# Fitting a minibinder to the mixed surface of EutP

The site on the ethanolamine utilization protein EutP from Secundilactobacillus posed a problem of mixed chemistry. Nonpolar methionines, phenylalanines and isoleucines lay among charged side chains and exposed loop backbone. A binder had to cover the greasy patches without stranding polar groups away from water or a partner.

Target sequence: MGKRPMFVGPIGCGKTSLIQRLTDQTYHYNKTQSIEYIQDYIDTPGEFIEHRRMYTNIATTGMEASVIVIIQAVNDSRLIFPEGFSTMFSSPAIGVVNKIDLIDNDTKSADFQRVAGQLKRAGATTIVPVSALKATNIDQLSQQIHAHLTSKDWDVKQ

Starting binder sequence: NFNFNDDDISYEDYERFMEDFYKYFKKYFKKYGAKNFRELSKELQERLLDEFFKKYGWFAFKIFLKFFFGV

A model of the two together, with the target as the first chain:
């Protein structure tokens, strides 16, 4: 069990593409292998009922992240993350506004400011504008993630 | 994978799930004197999640996986 980021966001936020870009930059960001196994092999509600404790145990292991990356696409007008969301997990939160290519990387746009504001209210202390599609600012996001993985303040027991 | 059909989950379902999930865990954080999920023992984390998914079922677990783990 090492220090690992957890990537959180709704369907369509670009989470999978973003993880792939981060992995391609020679950083090894992994979901837990057990969570990927669940994704690949659960095919019915009956299987969930029969094995529920195993799946919840694997999920809790995945939730032991040292940093939480909360992701919302710039063109998503919904309120995805409630105010204070990240305080539930205690980990520092990095807010990612993805798909900024759709706004020509204009972080002063109303759409960007709205999503960034929502992520800040959810508890993100850092906002990183990115495009997974165009690989925009992936290095900056990777640096922010790694800074949290090596922080001495994070290693102090609470 | 073939078991997760995104067309079955509306945005209202996500909002309801998040409200239930947040409310459930905030209640138990208060009960156990914890400020967050990580201040609970791992055994307690597992029990509370198991009880949550037992109460809310497969659909809640499906939403949880899609939201937190990128299924």
């Amino acid at each position: 069990m090492g220090k690992r980021p957890m990537f959180v966001g709704p369907i369509g936020c670009g989470k999978t593409s973003l993880i792939q870009r981060l992995t391609d930059q020679t950083y090894h960001y992994n979901k837990t292998q057990s969570i990927e196994y669940i994704q690949d092999y659960i095919d019915t509600p009956g299987e969930f009922i029969e094995h529920r404790r195993m799946y919840t145990n694997i999920a809790t292991t995945g939730m032991e992240a040292s940093v939480i990356v909360i992701i919302q696409a710039v063109n998503d007008s919904r309120l995805i993350f409630p105010e204070g969301f990240s305080t539930m997990f205690s980990s520092p939160a990095i807010g990612v506004v993805n798909k900024i290519d759709l706004i020509d990387n204009d972080t002063k746009s109303a759409d960007f400011q709205r999503v960034a504001g929502q992520l800040k209210r959810a508890g993100a202390t850092t906002i990183v504008p990115v495009s997974a599609l165009k690989a925009t600012n992936i290095d900056q996001l990777s640096q922010q993630i790694h800074a949290h993985l090596t922080s001495k303040d994070w290693d102090v027991k609470q | 994978n073939f078991n997760f059909n995104d067309d079955d989950i509306s945005y209202e379902d996500y909002e309801r799930f998040m409200e239930d999930f947040y409310k459930y865990f905030k209640k138990y954080f208060k009960k156990y004197g914890a400020k967050n999920f990580r201040e609970l023992s791992k055994e307690l984390q597992e029990r509370l999640l198991d009880e949550f998914f037992k109460k809310y079922g497969w659909f809640a677990f499906k939403i949880f996986l899609k939201f937190f783990f990128g299924v």

All structures and binding effects here were computed, and only experiments could confirm them.

The binder had 71 residues and three helices. A script chose substitutions, and each trial was compared with the reference, the best design up to that point. Residues belong to the binder unless labelled as the target's.

## 1. F4S

The F4S variant's affinity was estimated to be close to that of the reference, and the substitution was not kept. Neither phenylalanine nor serine at this position in the N-terminal loop held a lasting contact with the target, so removing the ring apparently cost little.

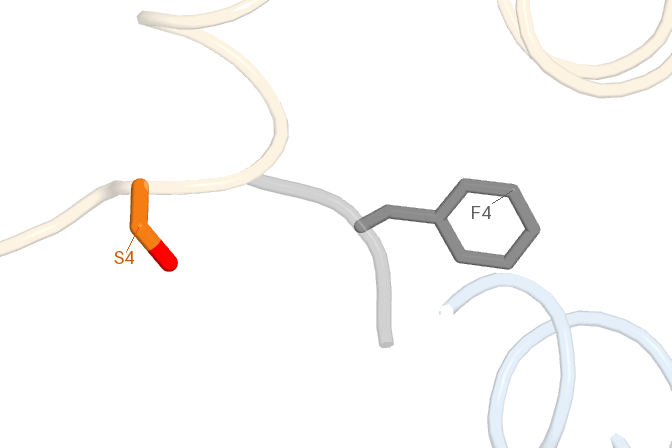
F4S, with the old binder laid onto the new pose, the old side chain gray and the new orange; target residues, otherwise blue, are too distant to appear. Throughout, dashed lines are the polar contacts of just the one model drawn; only those that persist from model to model count as bonds in the text.

## 2. N36Q and K66G

When N36Q and K66G were introduced, predicted binding declined. Loop residue N36 had rested against target M88, F89 and S90, while K66 in helix 3 had met target I11 and K15. The variant could not be placed reliably, leaving its contacts unknown. Glycine can destabilize a helix, but either substitution could have been responsible.

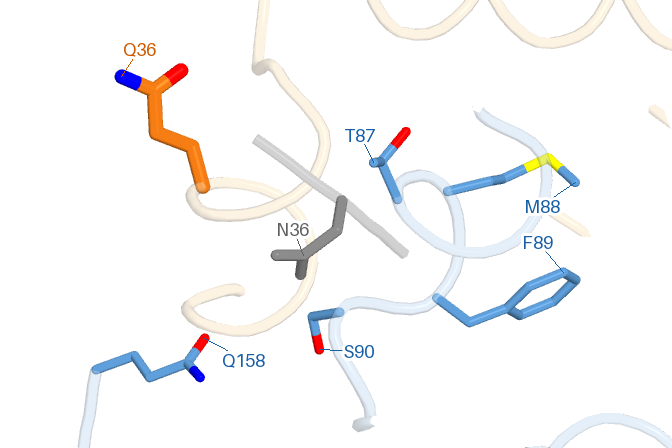
N36Q, with the variant laid onto the earlier pose, beside target M88, F89 and S90.

## 3. Y14E

Y14E greatly enhanced predicted binding, and the variant became the reference. The tyrosine in helix 1 had simply leaned on target I11. Glutamate kept that contact, reached target P10, hydrogen-bonded to the backbone of target I11 and formed a salt bridge with target R78. A carboxylate probably suited this spot because it could satisfy loop backbone and a positive charge together.

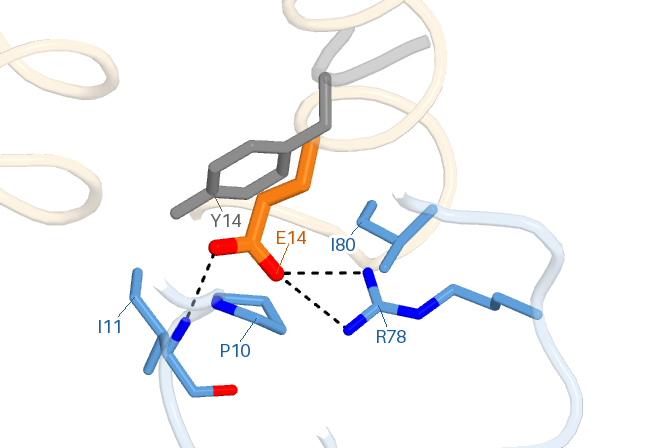
Y14E beside target P10, I11, R78 and I80.

## 4. K35A

The modelled affinity of the K35A variant came out even with the reference, so lysine stayed. Both side chains at this loop position only grazed target T87, suggesting that lysine's length and charge contributed little.

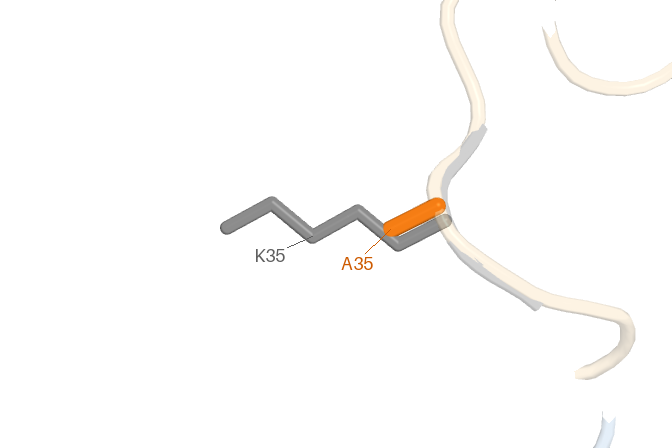
K35A, with no target residue near enough to draw.

## 5. N1W

The N1W variant's estimated affinity was similar to that of the reference, which was retained. The terminal asparagine had brushed target D43, and tryptophan found no stable partner. A large hydrophobic side chain generally needs a surface to settle against before it can help.

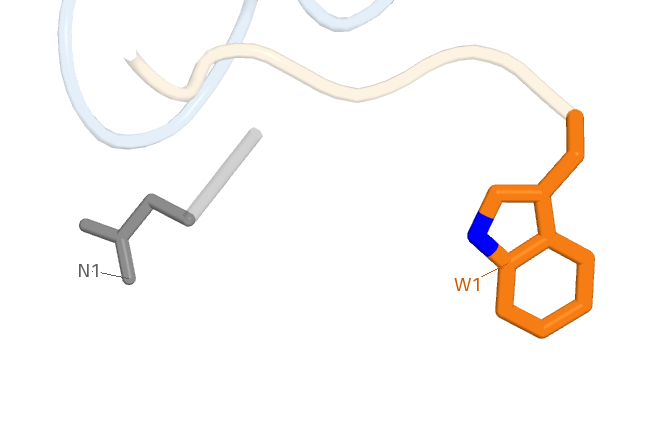
N1W, with the old binder laid onto the new pose and no target residue in range.

## 6. M18Q and F29L

With M18Q and F29L introduced into helix 1, predicted binding fell. M18 had lain against target P82 and F85, whereas glutamine only skimmed target I80. Leucine kept just a trace of F29's contact with target M88. Thinner coverage of this nonpolar patch plausibly outweighed new packing by F25 and L49, though the substitutions' effects could not be separated.

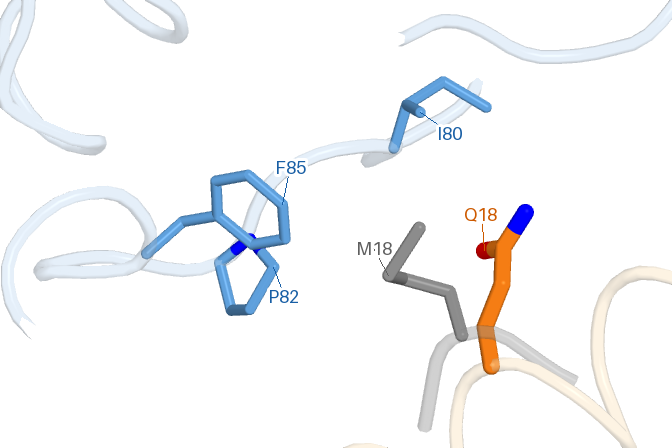
M18Q beside target I80, P82 and F85.

## 7. F68I

F68I sharply diminished predicted binding. From helix 3, the phenylalanine had nestled among target M6, V8, F85 and F89. Isoleucine made only glancing contact with target M6, F7, V8 and F85. Although still hydrophobic, the shorter, branched side chain apparently could not fill the ring's space.

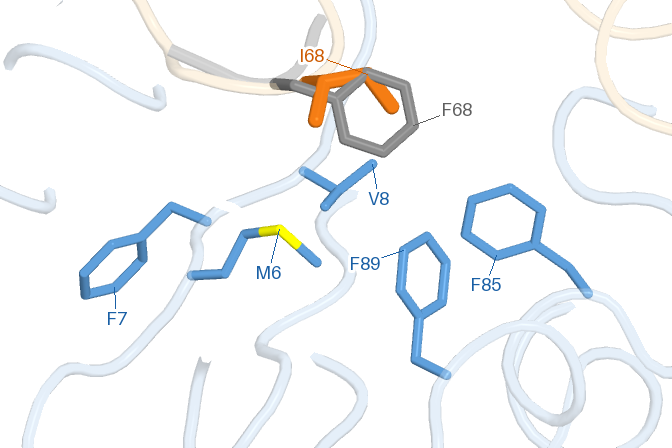
F68I among target M6, F7, V8, F85 and F89.

## 8. F37Y and F61V

The variant with F37Y and F61V came out far behind the reference in computed affinity. At loop position 37, tyrosine preserved the backbone hydrogen bond with target M88 but lost packing against target M88 and F89. In helix 3, valine retained target F48 but no longer reached target I42 or Y55. Either loss of nonpolar contact could have mattered.

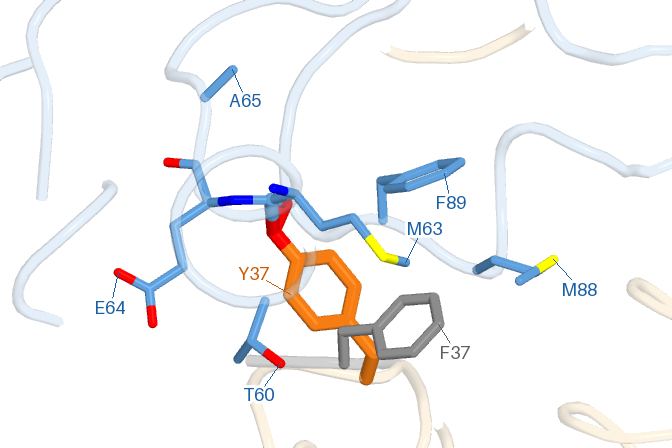
F37Y near target M63, E64, M88 and F89.

## 9. N36F

The N36F variant's affinity was estimated to be far lower than that of the reference. Asparagine's contacts with target M88, F89 and S90 disappeared, phenylalanine established no steady replacement, and neighbouring F37 lost target M63. This loop may depend on a compact side chain, an interpretation compatible with trial 2.

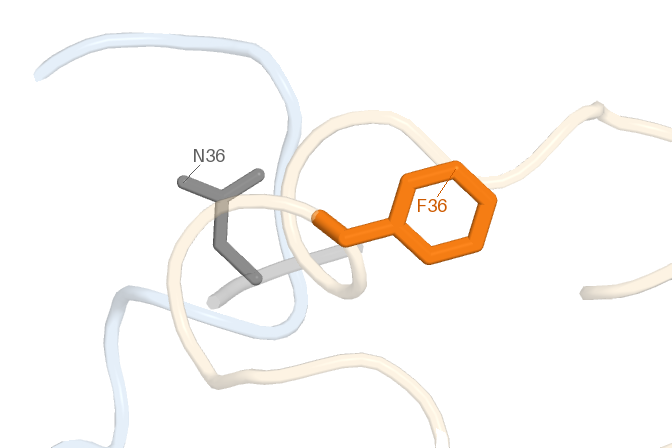
N36F, with the old binder laid onto the new pose and no target residue close enough to show.

## 10. K42V

When K42V was introduced into helix 2, predicted binding held steady, and the reference was unchanged. Lysine had touched target T60, hydrogen-bonded to target T61 and paired with the charge of target E64. Valine kept none of this, so the contacts alone did not explain the result. Such polar interactions may barely repay the cost of shedding water.

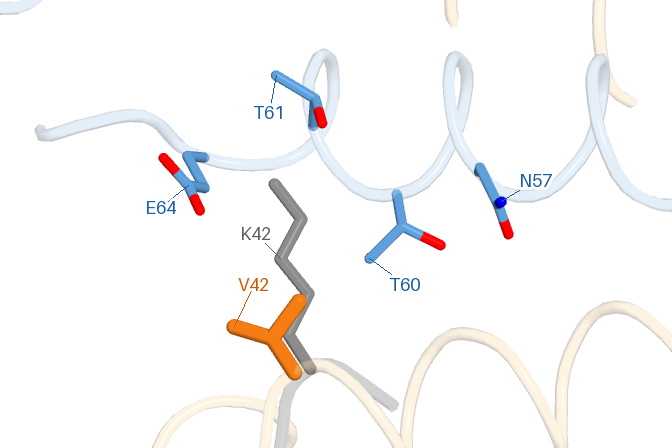
K42V near target N57, T60, T61 and E64.

## 11. Y22R

Y22R greatly weakened predicted binding. The helix 1 tyrosine had covered target P82, G84, F85 and M88 while hydrogen-bonding to the backbone of target E83. No dependable arrangement emerged for the variant. A flexible, charged side chain was presumably a poor replacement for a ring on this largely nonpolar surface.

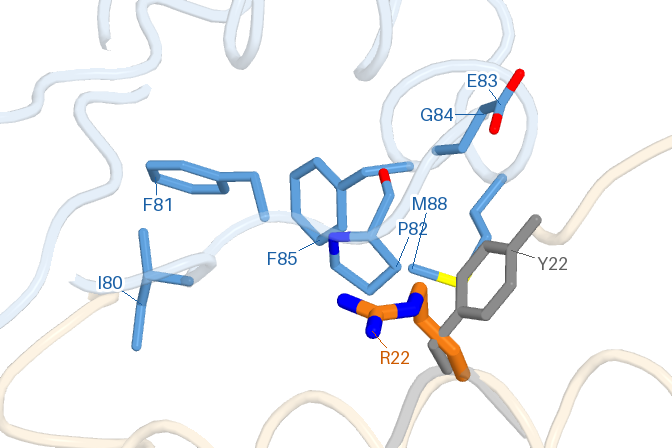
Y22R, with the variant laid onto the earlier pose, near target P82, E83, G84, F85 and M88.

## 12. G57V

Set against the reference, the G57V variant fell far behind in modelled affinity. Both residues scarcely reached target F48, and K62 even gained a salt bridge with target D43, so the contacts offered no explanation. The loop before helix 3 may require backbone angles that glycine adopts easily and valine resists.

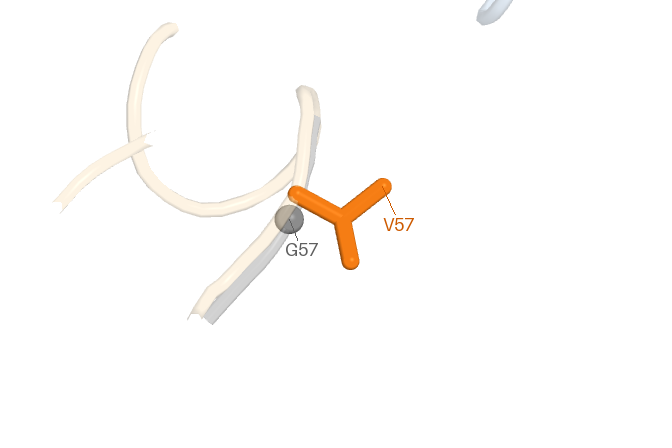
G57V, with no target residue within drawing distance.

## 13. F67Y

The F67Y variant's affinity was estimated to be near that of the reference, and it was not adopted. In helix 3, tyrosine maintained the backbone hydrogen bond with target G9 and packing against target G9 and P10. Contacts with target I80 and K15 vanished, apparently at little net cost.

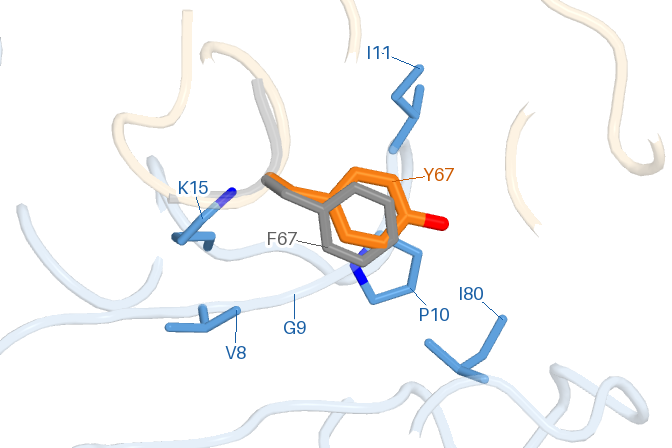
F67Y beside target G9, P10, K15 and I80.

## 14. Y11S and E15Q

When Y11S and E15Q entered helix 1, predicted binding improved, and both were carried forward. Serine kept tyrosine's contacts with target R78 and added a side-chain hydrogen bond to it. Glutamine stayed against that arginine and hydrogen-bonded to the backbone of target L79; unlike a carboxylate, its amide can donate to a carbonyl. Either new bond might have helped, but neither substitution was tested alone.

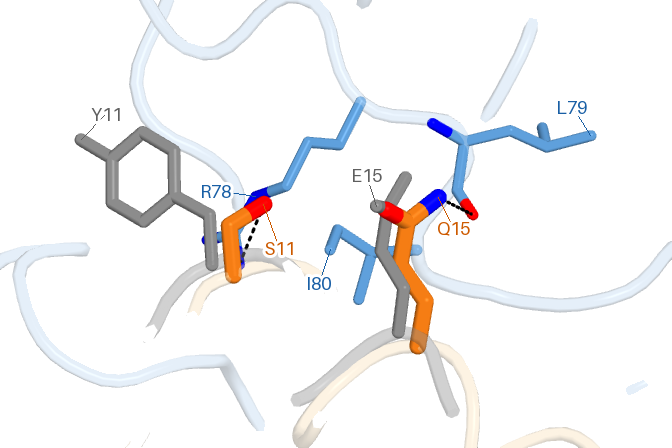
Y11S and E15Q beside target R78, L79 and I80.

## 15. D50Y

D50Y strongly diminished predicted binding. The helix 2 aspartate had sat against target R52 and R53, forming a salt bridge with the former. Tyrosine still touched and hydrogen-bonded to target R52 but could not offset its charge. That probably hurt, as may the loosening along helix 2, where K42, E46 and F53 also lost contacts.

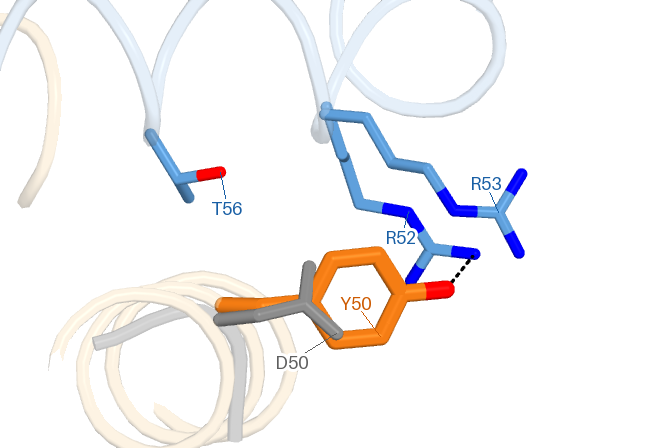
D50Y beside target R52, R53 and T56.

## 16. F67M

The F67M variant came out ahead in computed affinity and became the reference. Methionine preserved the interactions with target G9 and P10 while giving up those with target V8, K15, I80 and F81. Elsewhere, M18 reached target F81, L49 met target M63, and D50 hydrogen-bonded to target T56. A flexible side chain may have let the binder settle better than either aromatic ring allowed; its own contacts did not explain the gain.

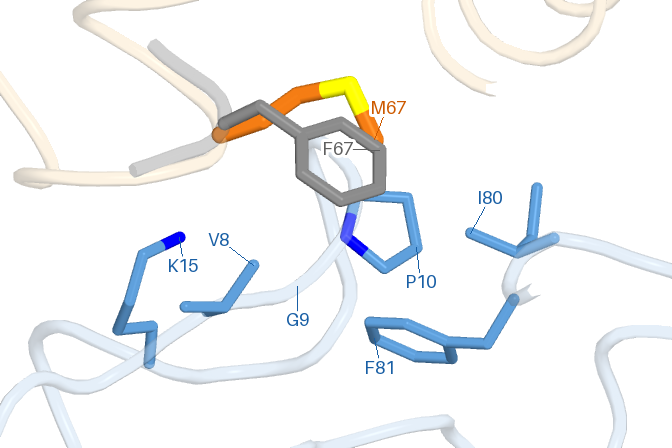
F67M among target V8, G9, P10, K15, I80 and F81.

## 17. N5Y and K66I

With N5Y and K66I, affinity was estimated to be far below that of the reference. Loop position 5 went from having no regular partner to grazing target Q39. In helix 3, isoleucine retained lysine's contact with target I11 and backbone hydrogen bond to target K15. Contacts elsewhere shifted both ways, with F2 leaving target P45 and F53 gaining target F48, so the cause remained unclear.

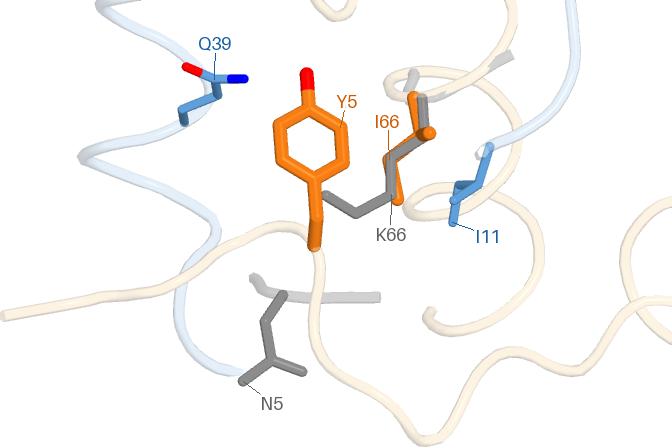
N5Y and K66I with target I11 and Q39.

## 18. F61V and F69I

When F61V and F69I were introduced into helix 3, predicted binding declined. Valine still met target F48 and Y55. Position 69 exchanged target I35 and G62 for target K15 and I19, adding a backbone hydrogen bond with target F7. Meanwhile K42, Q45 and E46 lost contacts, suggesting a shifted fit that could not be assigned to either substitution alone.

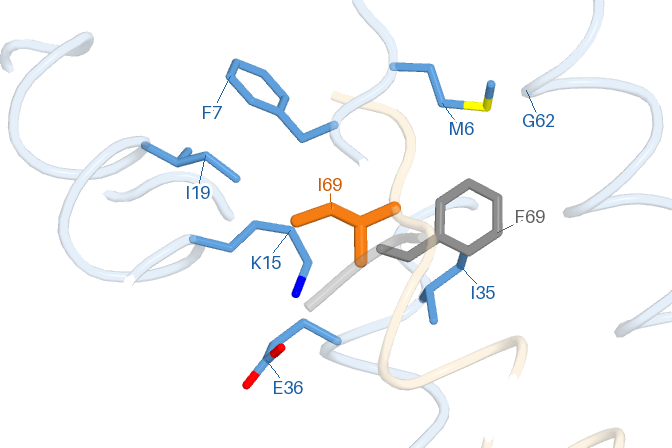
F69I among target F7, K15, I19, I35 and G62.

## The resulting design

The best design carried Y11S, Y14E, E15Q and F67M. Its interface was modelled with confidence, and its predicted binding was far better than that of the starting design.

Final binder sequence: NFNFNDDDISSEDEQRFMEDFYKYFKKYFKKYGAKNFRELSKELQERLLDEFFKKYGWFAFKIFLKMFFGV

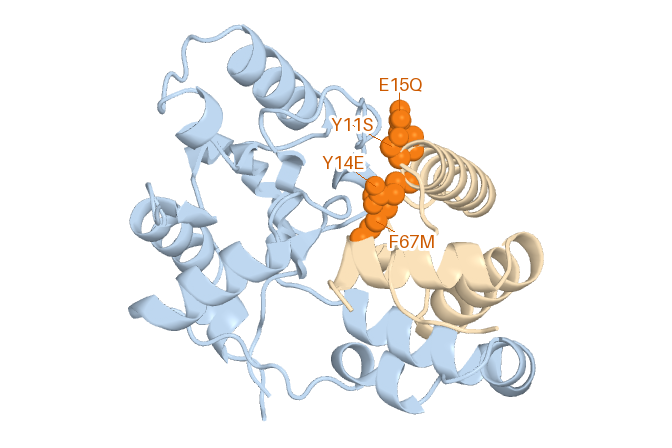
The final complex, with the target pale blue, the binder pale orange and the side chains changed by Y11S, Y14E, E15Q and F67M as orange spheres.

## What this target wants from a binder

The predictions favored polar partners for the target's arginines and nearby backbone. Glutamate at binder position 14, facing target I11 and R78, gave the clearest gain. Serine at 11 and glutamine at 15 helped as a pair, and aspartate at 50 suited target R52. Charge pairing was not always needed, since K42 proved replaceable.

Over the nonpolar patches, the predictions favored particular shapes: phenylalanine at 68 against target M6, V8 and F85, tyrosine at 22 across target P82 to M88, and flexible methionine at 67. Keeping M18, F29, F37, F61, K66 and F69 looked prudent, although that evidence came only from paired substitutions. The changes tried at loop positions 1, 4 and 35 offered no advantage.

The changes to avoid, by these predictions, were shrinking the side chain at 68, placing a positive charge at 22, trading the acid at 50 for a ring, and adding bulk at loop residues N36 and G57.